Designing a nanobody against ZapA

A lone tyrosine stands near one end of a helical site otherwise rich in acidic and aliphatic side chains. The site belongs to the target, the cell division protein ZapA from Parvularculaceae, and the binder is a nanobody. All structures and binding changes here come from computation, not from laboratory measurement.

Target sequence: MGQVTIAINGQNYNVTCDDGQEERLKELANYFDGHVSRLAAQIGNIADSRLMLLAGLTVCDELKEAQLLIRDLEDESGLTSEKGAAEIIKSVTDRVHEIAERLEEPSTTA

Starting nanobody: QVQLVESGGGLVQAGGSLRLSCAASGSGSNFAIIGWYRQAPGKQRELVAAIVIFRGERYADSVKGRFTLSRDNAKNTVYLQMNSLKPEDTAVYYCNVYEGQRYWGQGTQVTVSS

A model of the two together, with the target as the first chain:
């Protein structure tokens, strides 16, 4: 059982994770913070909740593009593996769900 | 904005190897989706290989086992190692990233002679 401190737009969160997941969680947080920080610089004065929403939608857009790109590679092979694509999508969905459950109890530093 | 510069193309005999580079500058260094495309004369541009952040690499069947993607985050550069090259691999190779919109490089010519 591990704990990781992550920073999103200058705010710290302590997140509990399974042993061995600390580095992965830091990578995800750094990636997400990159989107949040760029949006904050572009938009300026905006509520944190709306900023996080926009960053989340940006990540969803990237997921959709990744799915299309993977499908394009399978179609070019002359072989459509709808079963393989569905398993990949399910795996990504399961990981996002797992991460969301871990973020339900945000850290308190006080 | 993102700018991409491909390099490493050239003329090589069949069975040879080349390593293409795609150096990115501009926005953030953590591109979620990086693709390599190629376009032979008179053909449509086709996706050859892609790397998706946190998911790894995908390849078209025509290049699987011969081409390998890798990434150097410190240099903001993606490489396409092309081995066992065939004349049908002759094309202009373009790298592409998606970050809110799609960005393309200028292309690098790869010519494989028999």
């Amino acid at each position: 059982m591990g704990q990781v401190t992550i920073a999103i737009n200058g705010q710290n969160y302590n997140v509990t994770c399974d042993d061995g997941q600390e580095e992965r969680l830091k990578e995800l947080a750094n990636y997400f913070d990159g989107h949040v920080s760029r949006l904050a610089a572009q938009i300026g004065n905006i509520a944190d909740s709306r900023l996080m929403l926009l960053a989340g939608l940006t990540v969803c857009d990237e997921l959709k593009e990744a799915q299309l790109l993977i499908r394009d590679l399978e179609d070019e092979s002359g072989l459509t593996s709808e079963k393989g694509a569905a398993e990949i999508i399910k795996s990504v969905t399961d990981r996002v769900h797992e991460i969301a459950e871990r973020l339900e109890e945000p850290s308190t530093t006080a | 904005q993102v700018q991409l510069v491909e390099s490493g193309g050239g003329l090589v005999q069949a069975g040879g190897s080349l390593r293409l580079s795609c150096a990115a500058s501009g926005s953030g260094s953590n591109f979620a989706i990086i693709g390599w495309y190629r376009q032979a004369p008179g053909k449509q541009r086709e996706l050859v290989a892609a790397i998706v952040i946190f998911r790894g690499e995908r390849y078209a069947d025509s290049v699987k086992g011969r081409f390998t993607l890798s990434r150097d985050n410190a240099k903001n550069t993606v490489y396409l190692q092309m081995n066992s090259l065939k004349p049908e691999d002759t094309a202009v190779y373009y790298c592409n990233v998606y970050e809110g919109q799609r960005y393309w490089g200028q292309g690098t010519q790869v010519t494989v002679s028999s």

Numbering runs sequentially along each chain, not by an antibody scheme. Mutations are always in the binder, and each round is compared with the baseline, the best design so far.

Binder Ala50 in CDR2 rests on target Leu69, while Tyr98 in CDR3 hydrogen-bonds to target Asp61 and lies against Glu65. How is binding affected by A50V/Y98M? Very positively, the prediction says, and this becomes the baseline. Val50 only grazes target Leu69 and Leu73, but Met98 fits against target Asp61, Glu62 and Glu65, and the binder's Gly100 backbone gains a hydrogen bond to Glu62. Flexible methionine may let CDR3 settle more closely, though neither mutation is tested alone.

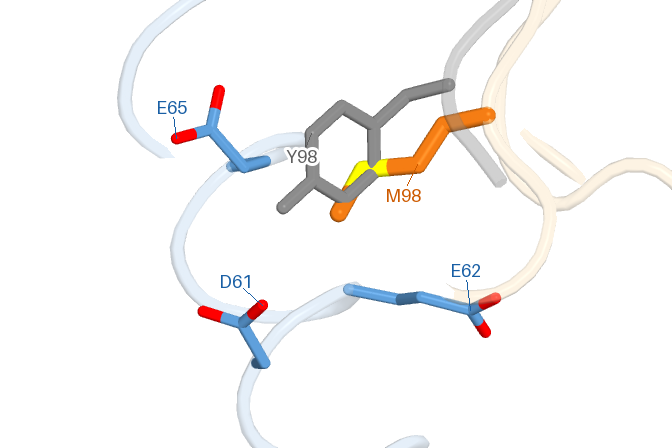
Y98M beside target Asp61, Glu62 and Glu65, with the old side chain gray, the new one orange and target residues blue. Throughout, dashed lines are the polar contacts of just the one model drawn; the text follows the consensus of the predictions, so the two can differ.

Consider N30Q/R55V, where binder Asn30 in CDR1 leans on target Tyr31 and Arg55 in CDR2 has no steady partner. Does it raise, lower or preserve predicted binding? It raises it, and both mutations stay. Gln30 keeps the tyrosine contact, and Val55 meets target Ile88. Exchanging an idle charge for a hydrophobic contact may help, as may glutamine's longer reach.

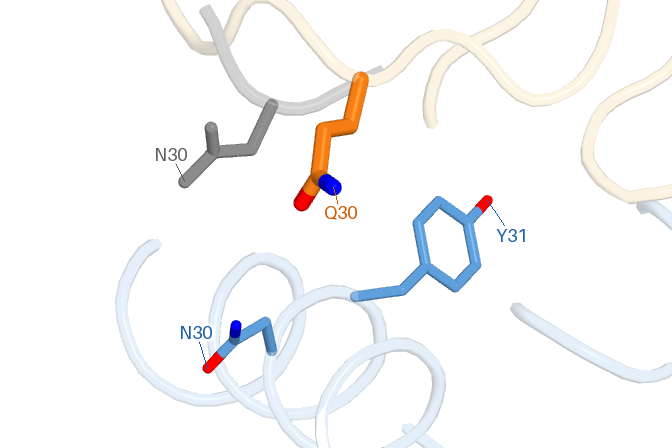
N30Q with target Asn30 and Tyr31.

Binder Gln30 touches target Tyr31, Phe54 covers target Glu27, Leu28 and Tyr31, and Glu99 forms a salt bridge with target Arg38. Can Q30G/F54G/E99Q be regarded as beneficial? No, it is predicted to be highly detrimental. Gln99 hydrogen-bonds to Arg38, but the glycines barely reach the target and binder Met98 leaves target Asp61. Stripping two side chains from the tyrosine patch is the likely cost.

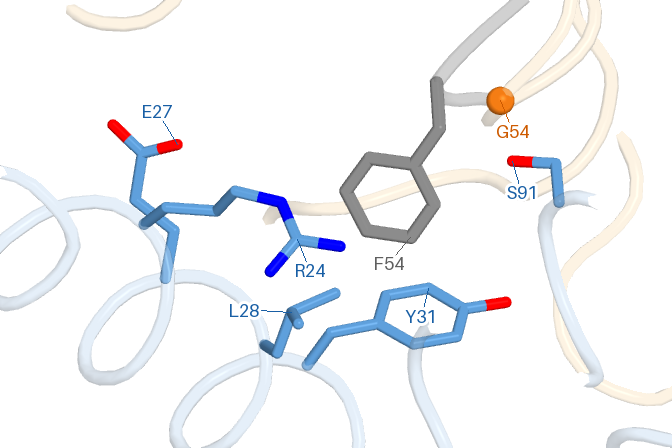
F54G with target Glu27, Leu28, Tyr31 and Ser91.

What does S29G/V50A/E99Q do to binding, when binder Ser29 has no steady contact, Val50 skims target Leu69 and Leu73, and Glu99 pairs with target Arg38? Predicted binding improves, giving a new baseline. Ala50 sits on Leu69 again, Gln99 lies against Arg38, and Gly29 brushes it. The binder's Gly28 backbone now hydrogen-bonds to Arg38 and its Arg58 meets Leu73, although Val52 leaves target Ala66. Glycine may free CDR1 to approach, and the salt bridge appears dispensable.

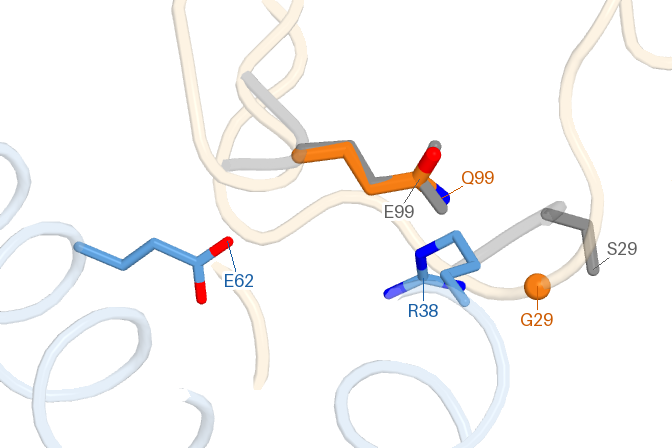
E99Q and S29G with target Arg38 and Glu62.

Take Q30T/I53W, which replaces two binder residues resting on target Tyr31. Does binding rise, fall or hold? It falls sharply in the prediction. Thr30 still touches Tyr31, and Trp53 spreads over target Glu27, Leu28 and Tyr31, hydrogen-bonding to Glu27. However, binder Phe54 loses Tyr31 and Gly28 loses its bond to target Arg38. The bulky newcomer may displace its neighbours.

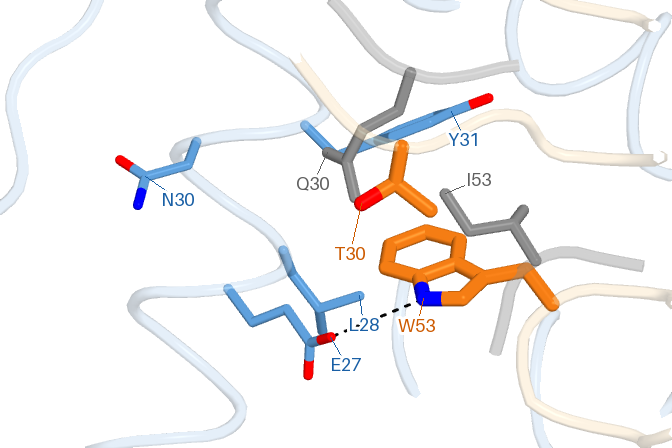
I53W and Q30T with target Glu27, Leu28, Asn30 and Tyr31.

Binder Phe54 lies on target Leu28 and Tyr31, and Arg102 in CDR3 makes a salt bridge with target Glu65. Is F54W/R102Y beneficial? Yes, it is predicted to be, and both mutations are carried forward. Trp54 keeps those contacts and adds a hydrogen bond to target Glu27, while Tyr102 both presses on Glu65 and hydrogen-bonds to it. Each ring offers a broad surface and a hydrogen-bond donor, which probably suits these glutamates.

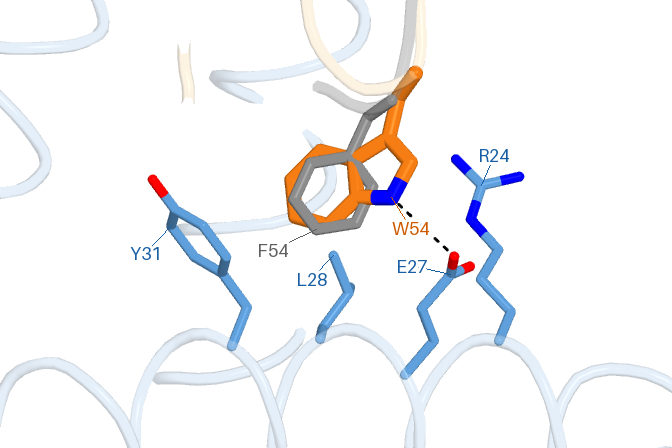
F54W with target Arg24, Glu27, Leu28 and Tyr31.

Binder Phe31 grazes target Tyr31, Ala32 sits on target Glu62, and Tyr59 brushes target Leu73. How does F31Y/A32P/Y59D affect binding? Very negatively, by prediction. The binder's new Tyr31 finds no steady partner, Pro32 touches target Tyr31 and Glu62, and Asp59 stays marginal. The contacts explain little, though proline may strain CDR1 and aspartate adds charge near an acidic surface.

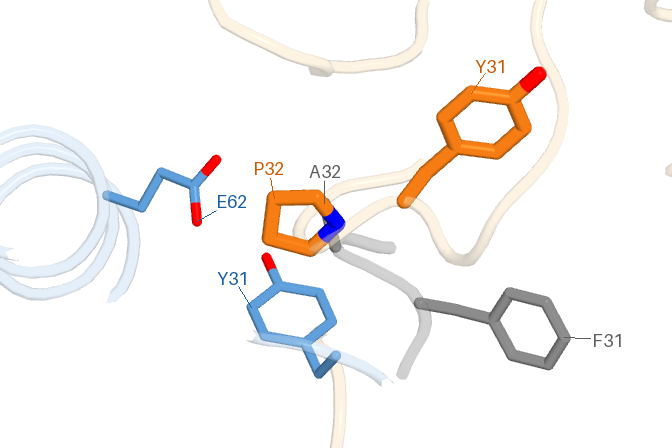
A32P and F31Y with target Tyr31 and Glu62.

Consider G28M/F31A, at binder positions that only skim target Arg38 and Tyr31, respectively. Is binding raised, lowered or preserved? The computation lowers it. Neither Met28 nor Ala31 holds a steady contact. The original glycine and phenylalanine may matter more for shaping CDR1 than for touching the target.

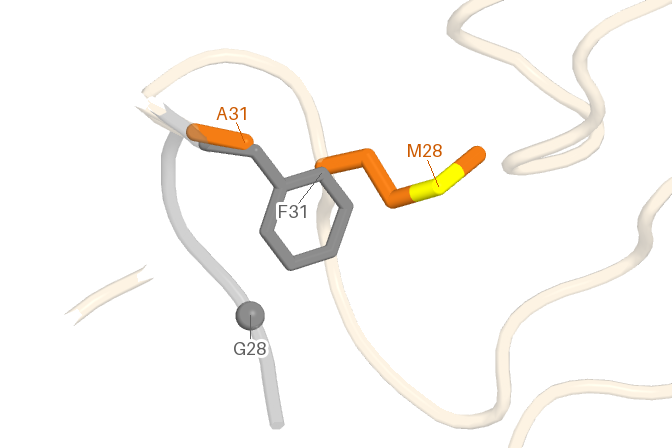
G28M and F31A, with the old binder laid onto the new pose and no target residue near enough to draw.

Can S27R/I53R/Y59H be counted as helpful, given that binder Ser27 brushes target Arg38, Ile53 rests on target Tyr31 and Tyr59 grazes target Leu73? No, a large loss is predicted. The variant has no reliable placement, so its contacts are unknown. Arg27 might repel Arg38, and Arg53 replaces a compact hydrophobic partner for the tyrosine.

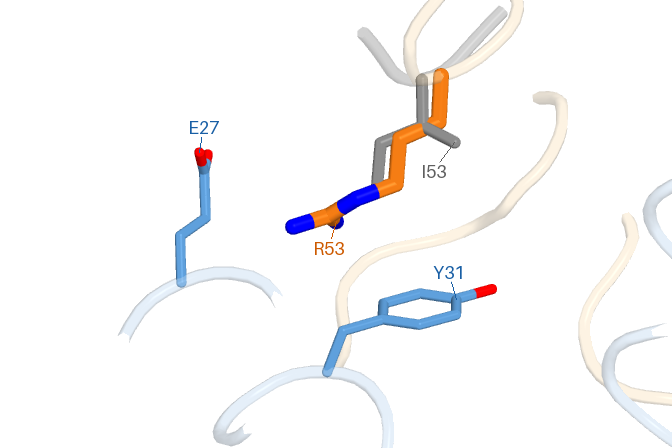
I53R laid onto the earlier design's pose, with target Glu27 and Tyr31.

Binder Gln30 touches target Tyr31, while Trp54 and Tyr102 hydrogen-bond to target Glu27 and Glu65, respectively. How does binding respond to Q30N/W54R/Y102F? Predicted binding drops steeply, and no dependable complex emerges. Arginine lacks tryptophan's broad face and phenylalanine lacks tyrosine's hydroxyl, so both ring contacts may suffer together.

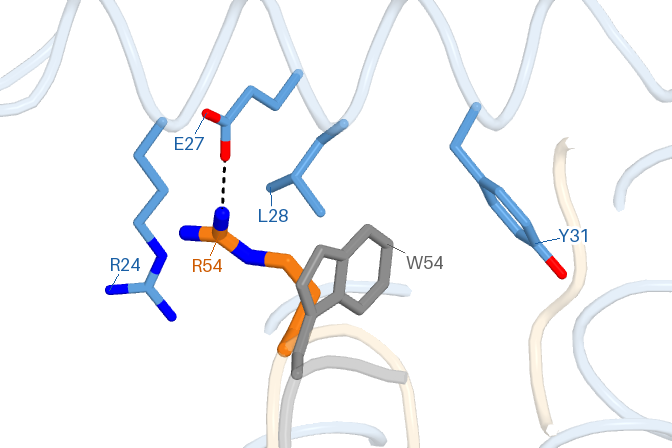
W54R with target Arg24, Glu27, Leu28 and Tyr31.

Take G29E/I53V/Y102G, where binder Gly29 has no steady partner, Ile53 leans on target Tyr31 and Tyr102 bonds to target Glu65. Does it strengthen, weaken or preserve binding? It greatly weakens modelled binding. None of the new residues keeps a steady contact. Shortening side chains in both CDR2 and CDR3 probably removes two supports at once.

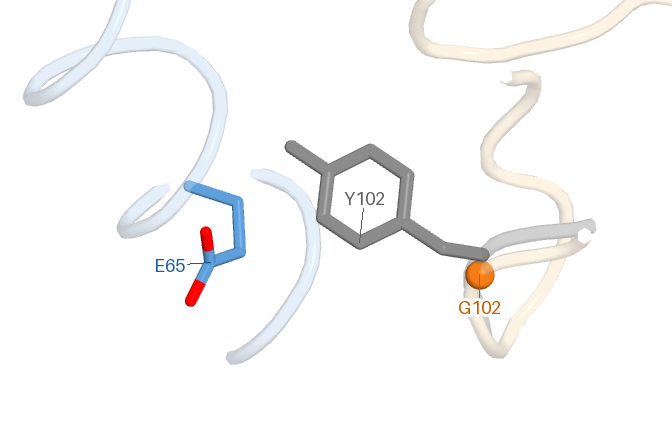
Y102G with target Glu65.

Binder Trp54 spans target Glu27, Leu28 and Tyr31, and Tyr59 barely meets target Leu73. Is W54Y/Y59F an advantage? No, it is predicted to be detrimental. Phe59 remains peripheral, while Tyr54 touches Glu27 and Leu28 but loses Tyr31 and the hydrogen bond. The smaller ring seems unable to serve the whole patch.

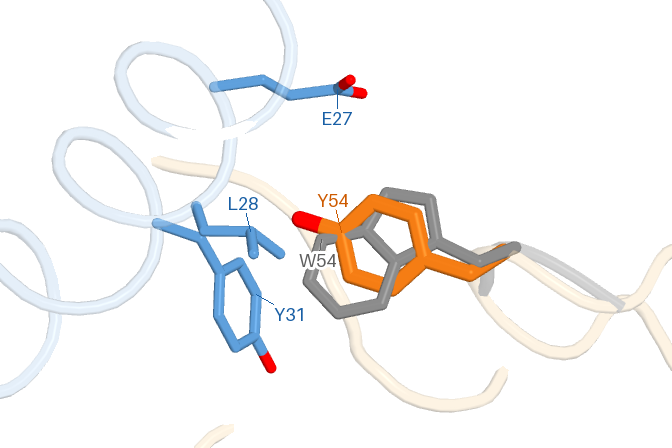
W54Y with target Glu27, Leu28 and Tyr31.

In the baseline, binder Val52 and Val55 both nestle against target Ile70. How is binding affected by V52M/V55Y? Negatively, in the prediction. Both new residues reach target Ala66 as well as Ile70, but binder Ala50 leaves target Leu69 and Trp54 loses its bond to target Glu27. The added bulk may prop CDR2 away from the target.

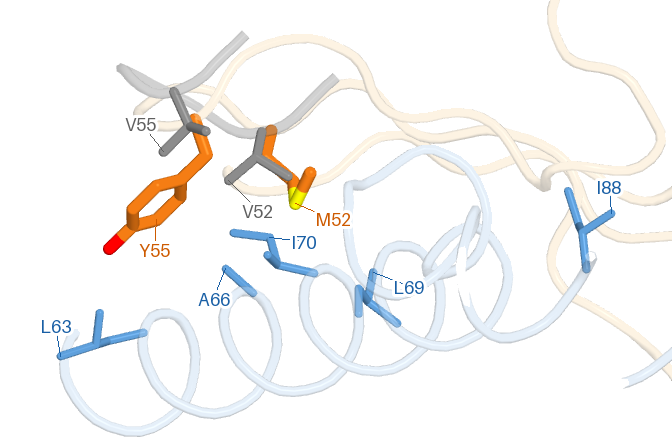
V55Y and V52M with target Ala66, Leu69 and Ile70.

Consider V55L/G100S, with binder Val55 on target Ile70 and the Gly100 backbone bonded to target Glu62. Does binding go up, go down or stay level? It is computed to go down. Ser100 keeps the backbone bond, whereas Leu55 only skims Ile70. Valine's shorter shape may fit better, although serine could also disturb the CDR3 turn.

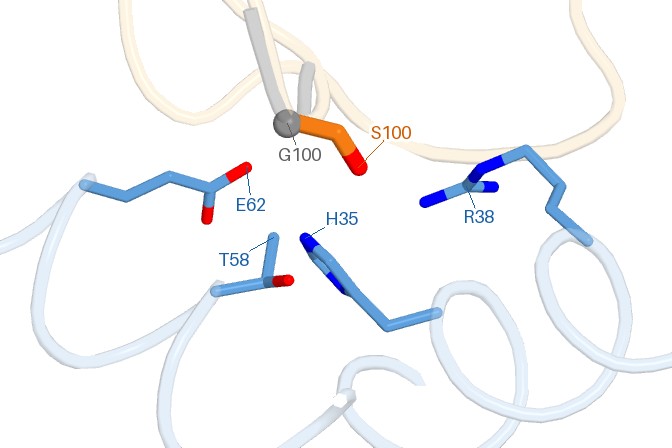
G100S with target His35, Arg38, Thr58 and Glu62.

Binder Gln30 lies against target Tyr31, and Arg58 against target Leu73. Can Q30N/R58W be regarded as beneficial? No, it is expected to weaken binding. Both new residues keep those partners, but the nanobody shifts: its Leu47 and Ala50 leave target Leu69, and Tyr102 loses its bond to target Glu65. A rigid indole may fit less readily here than arginine's flexible chain.

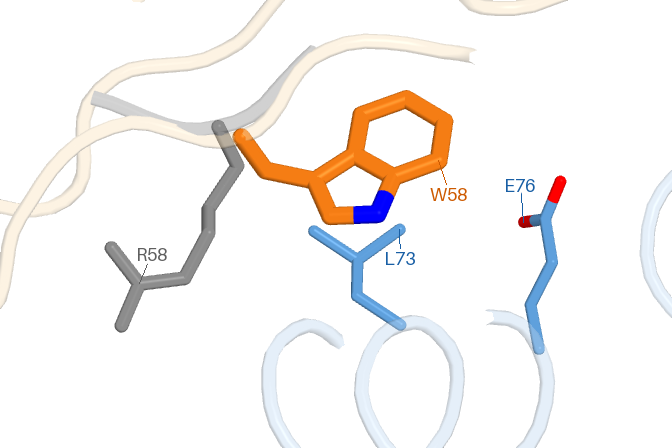
R58W with target Leu73 and Glu76, the old binder laid onto the new pose.

What happens to binding with A32F/V52P, when binder Ala32 sits on target Glu62 and Val52 on target Ile70? It is predicted to suffer badly, with no trustworthy arrangement of the two proteins. Phenylalanine may overfill the space by Glu62, and proline may distort the strand entering the CDR2 turn.

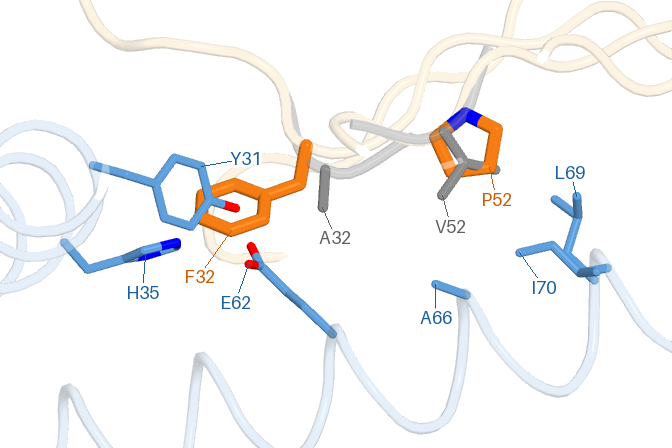
A32F and V52P laid onto the earlier design's pose, with target Tyr31, Glu62, Ala66 and Ile70.

Take A50L/M98L/Y102D, where binder Ala50 touches target Leu69, Met98 lies along target Glu62 and Glu65, and Tyr102 bonds to Glu65. Does it raise, lower or preserve binding? It lowers predicted binding greatly, leaving the binder's position uncertain. Asp102 would put a negative charge beside Glu65, and the leucines may fit poorly.

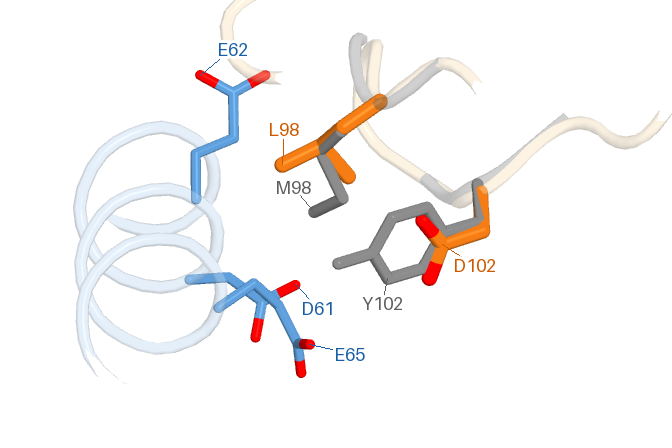
M98L and Y102D laid onto the earlier design's pose, with target Asp61, Glu62 and Glu65.

Is A32Y/V52L beneficial, replacing the binder's alanine on target Glu62 and its valine on target Ile70? No, it is strongly detrimental in the model, which cannot place the binder reliably. Both side chains grow, so crowding is a plausible cause, though the contacts cannot confirm it.

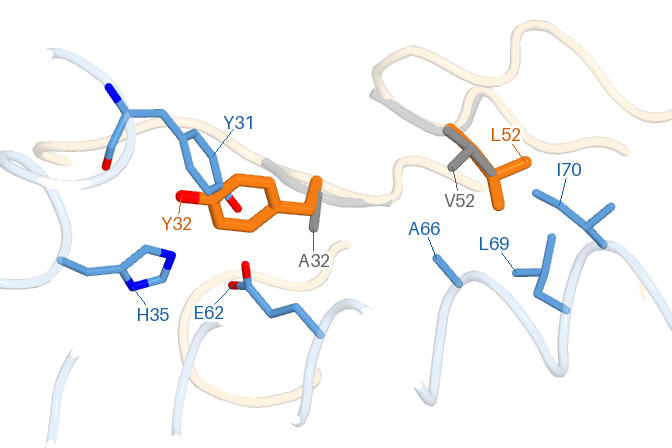
A32Y and V52L laid onto the earlier design's pose, with target Tyr31, Glu62, Ala66 and Ile70.

Binder Gly28 grazes target Arg38, and Val52 rests on target Ile70. How is binding affected by G28F/V52T? Negatively, the prediction says. The nanobody shifts, with Phe28 lacking a steady partner and Thr52 moving to target Ala66. Binder Gln30 trades target Tyr31 for hydrogen bonds to target Asn30, and Trp54 loses target Glu27. Polar threonine may suit the hydrophobic patch less well, or Phe28 may reshape CDR1.

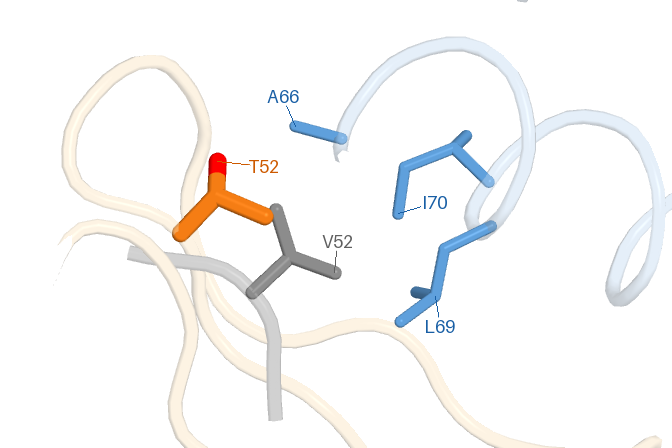
V52T with target Ala66, Leu69 and Ile70.

The best design overall comes from the sixth round and carries S29G/N30Q/F54W/R55V/Y98M/E99Q/R102Y. Its interface is modelled with confidence, and it is predicted to bind far better than the starting nanobody.

Final nanobody: QVQLVESGGGLVQAGGSLRLSCAASGSGGQFAIIGWYRQAPGKQRELVAAIVIWVGERYADSVKGRFTLSRDNAKNTVYLQMNSLKPEDTAVYYCNVMQGQYYWGQGTQVTVSS

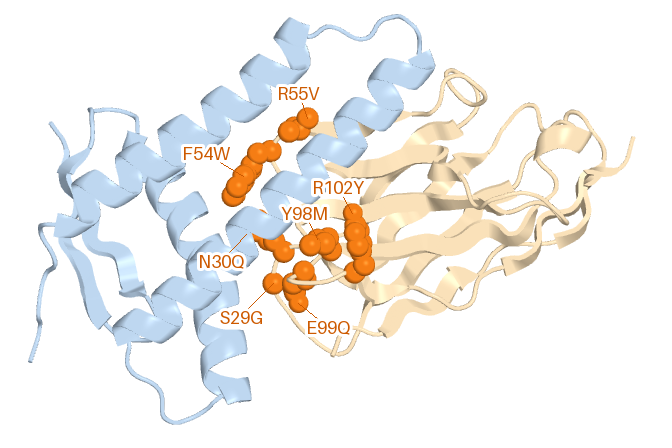
The final complex, with the target pale blue, the binder pale orange and side chains that differ from the start as orange spheres.

So what does ZapA want from a binder? Since mutations came in groups, preferences at single positions are inferences. Around target Tyr31, the predictions favor binder Gln30, Ile53 and Trp54, whose large ring also covers target Leu28 and hydrogen-bonds to Glu27. Along target Ala66, Leu69, Ile70 and Leu73, they favor modest hydrophobic side chains, namely binder Ile33, Leu47, Ala50, Val52 and Val55, flanked by flexible Arg58. At target Glu62 and Glu65, they favor uncharged partners: small Ala32, pliable Met98, and hydrogen bonds from the Gly100 backbone and Tyr102. Neutral Gln99 suffices beside target Arg38.

The predictions argue against enlarging binder positions 28, 32, 52 and 55, introducing proline at 32 or 52, shrinking 53 or 54, and placing an acid at 102. Extra contacts appear to be a poor trade when they pull established ones apart.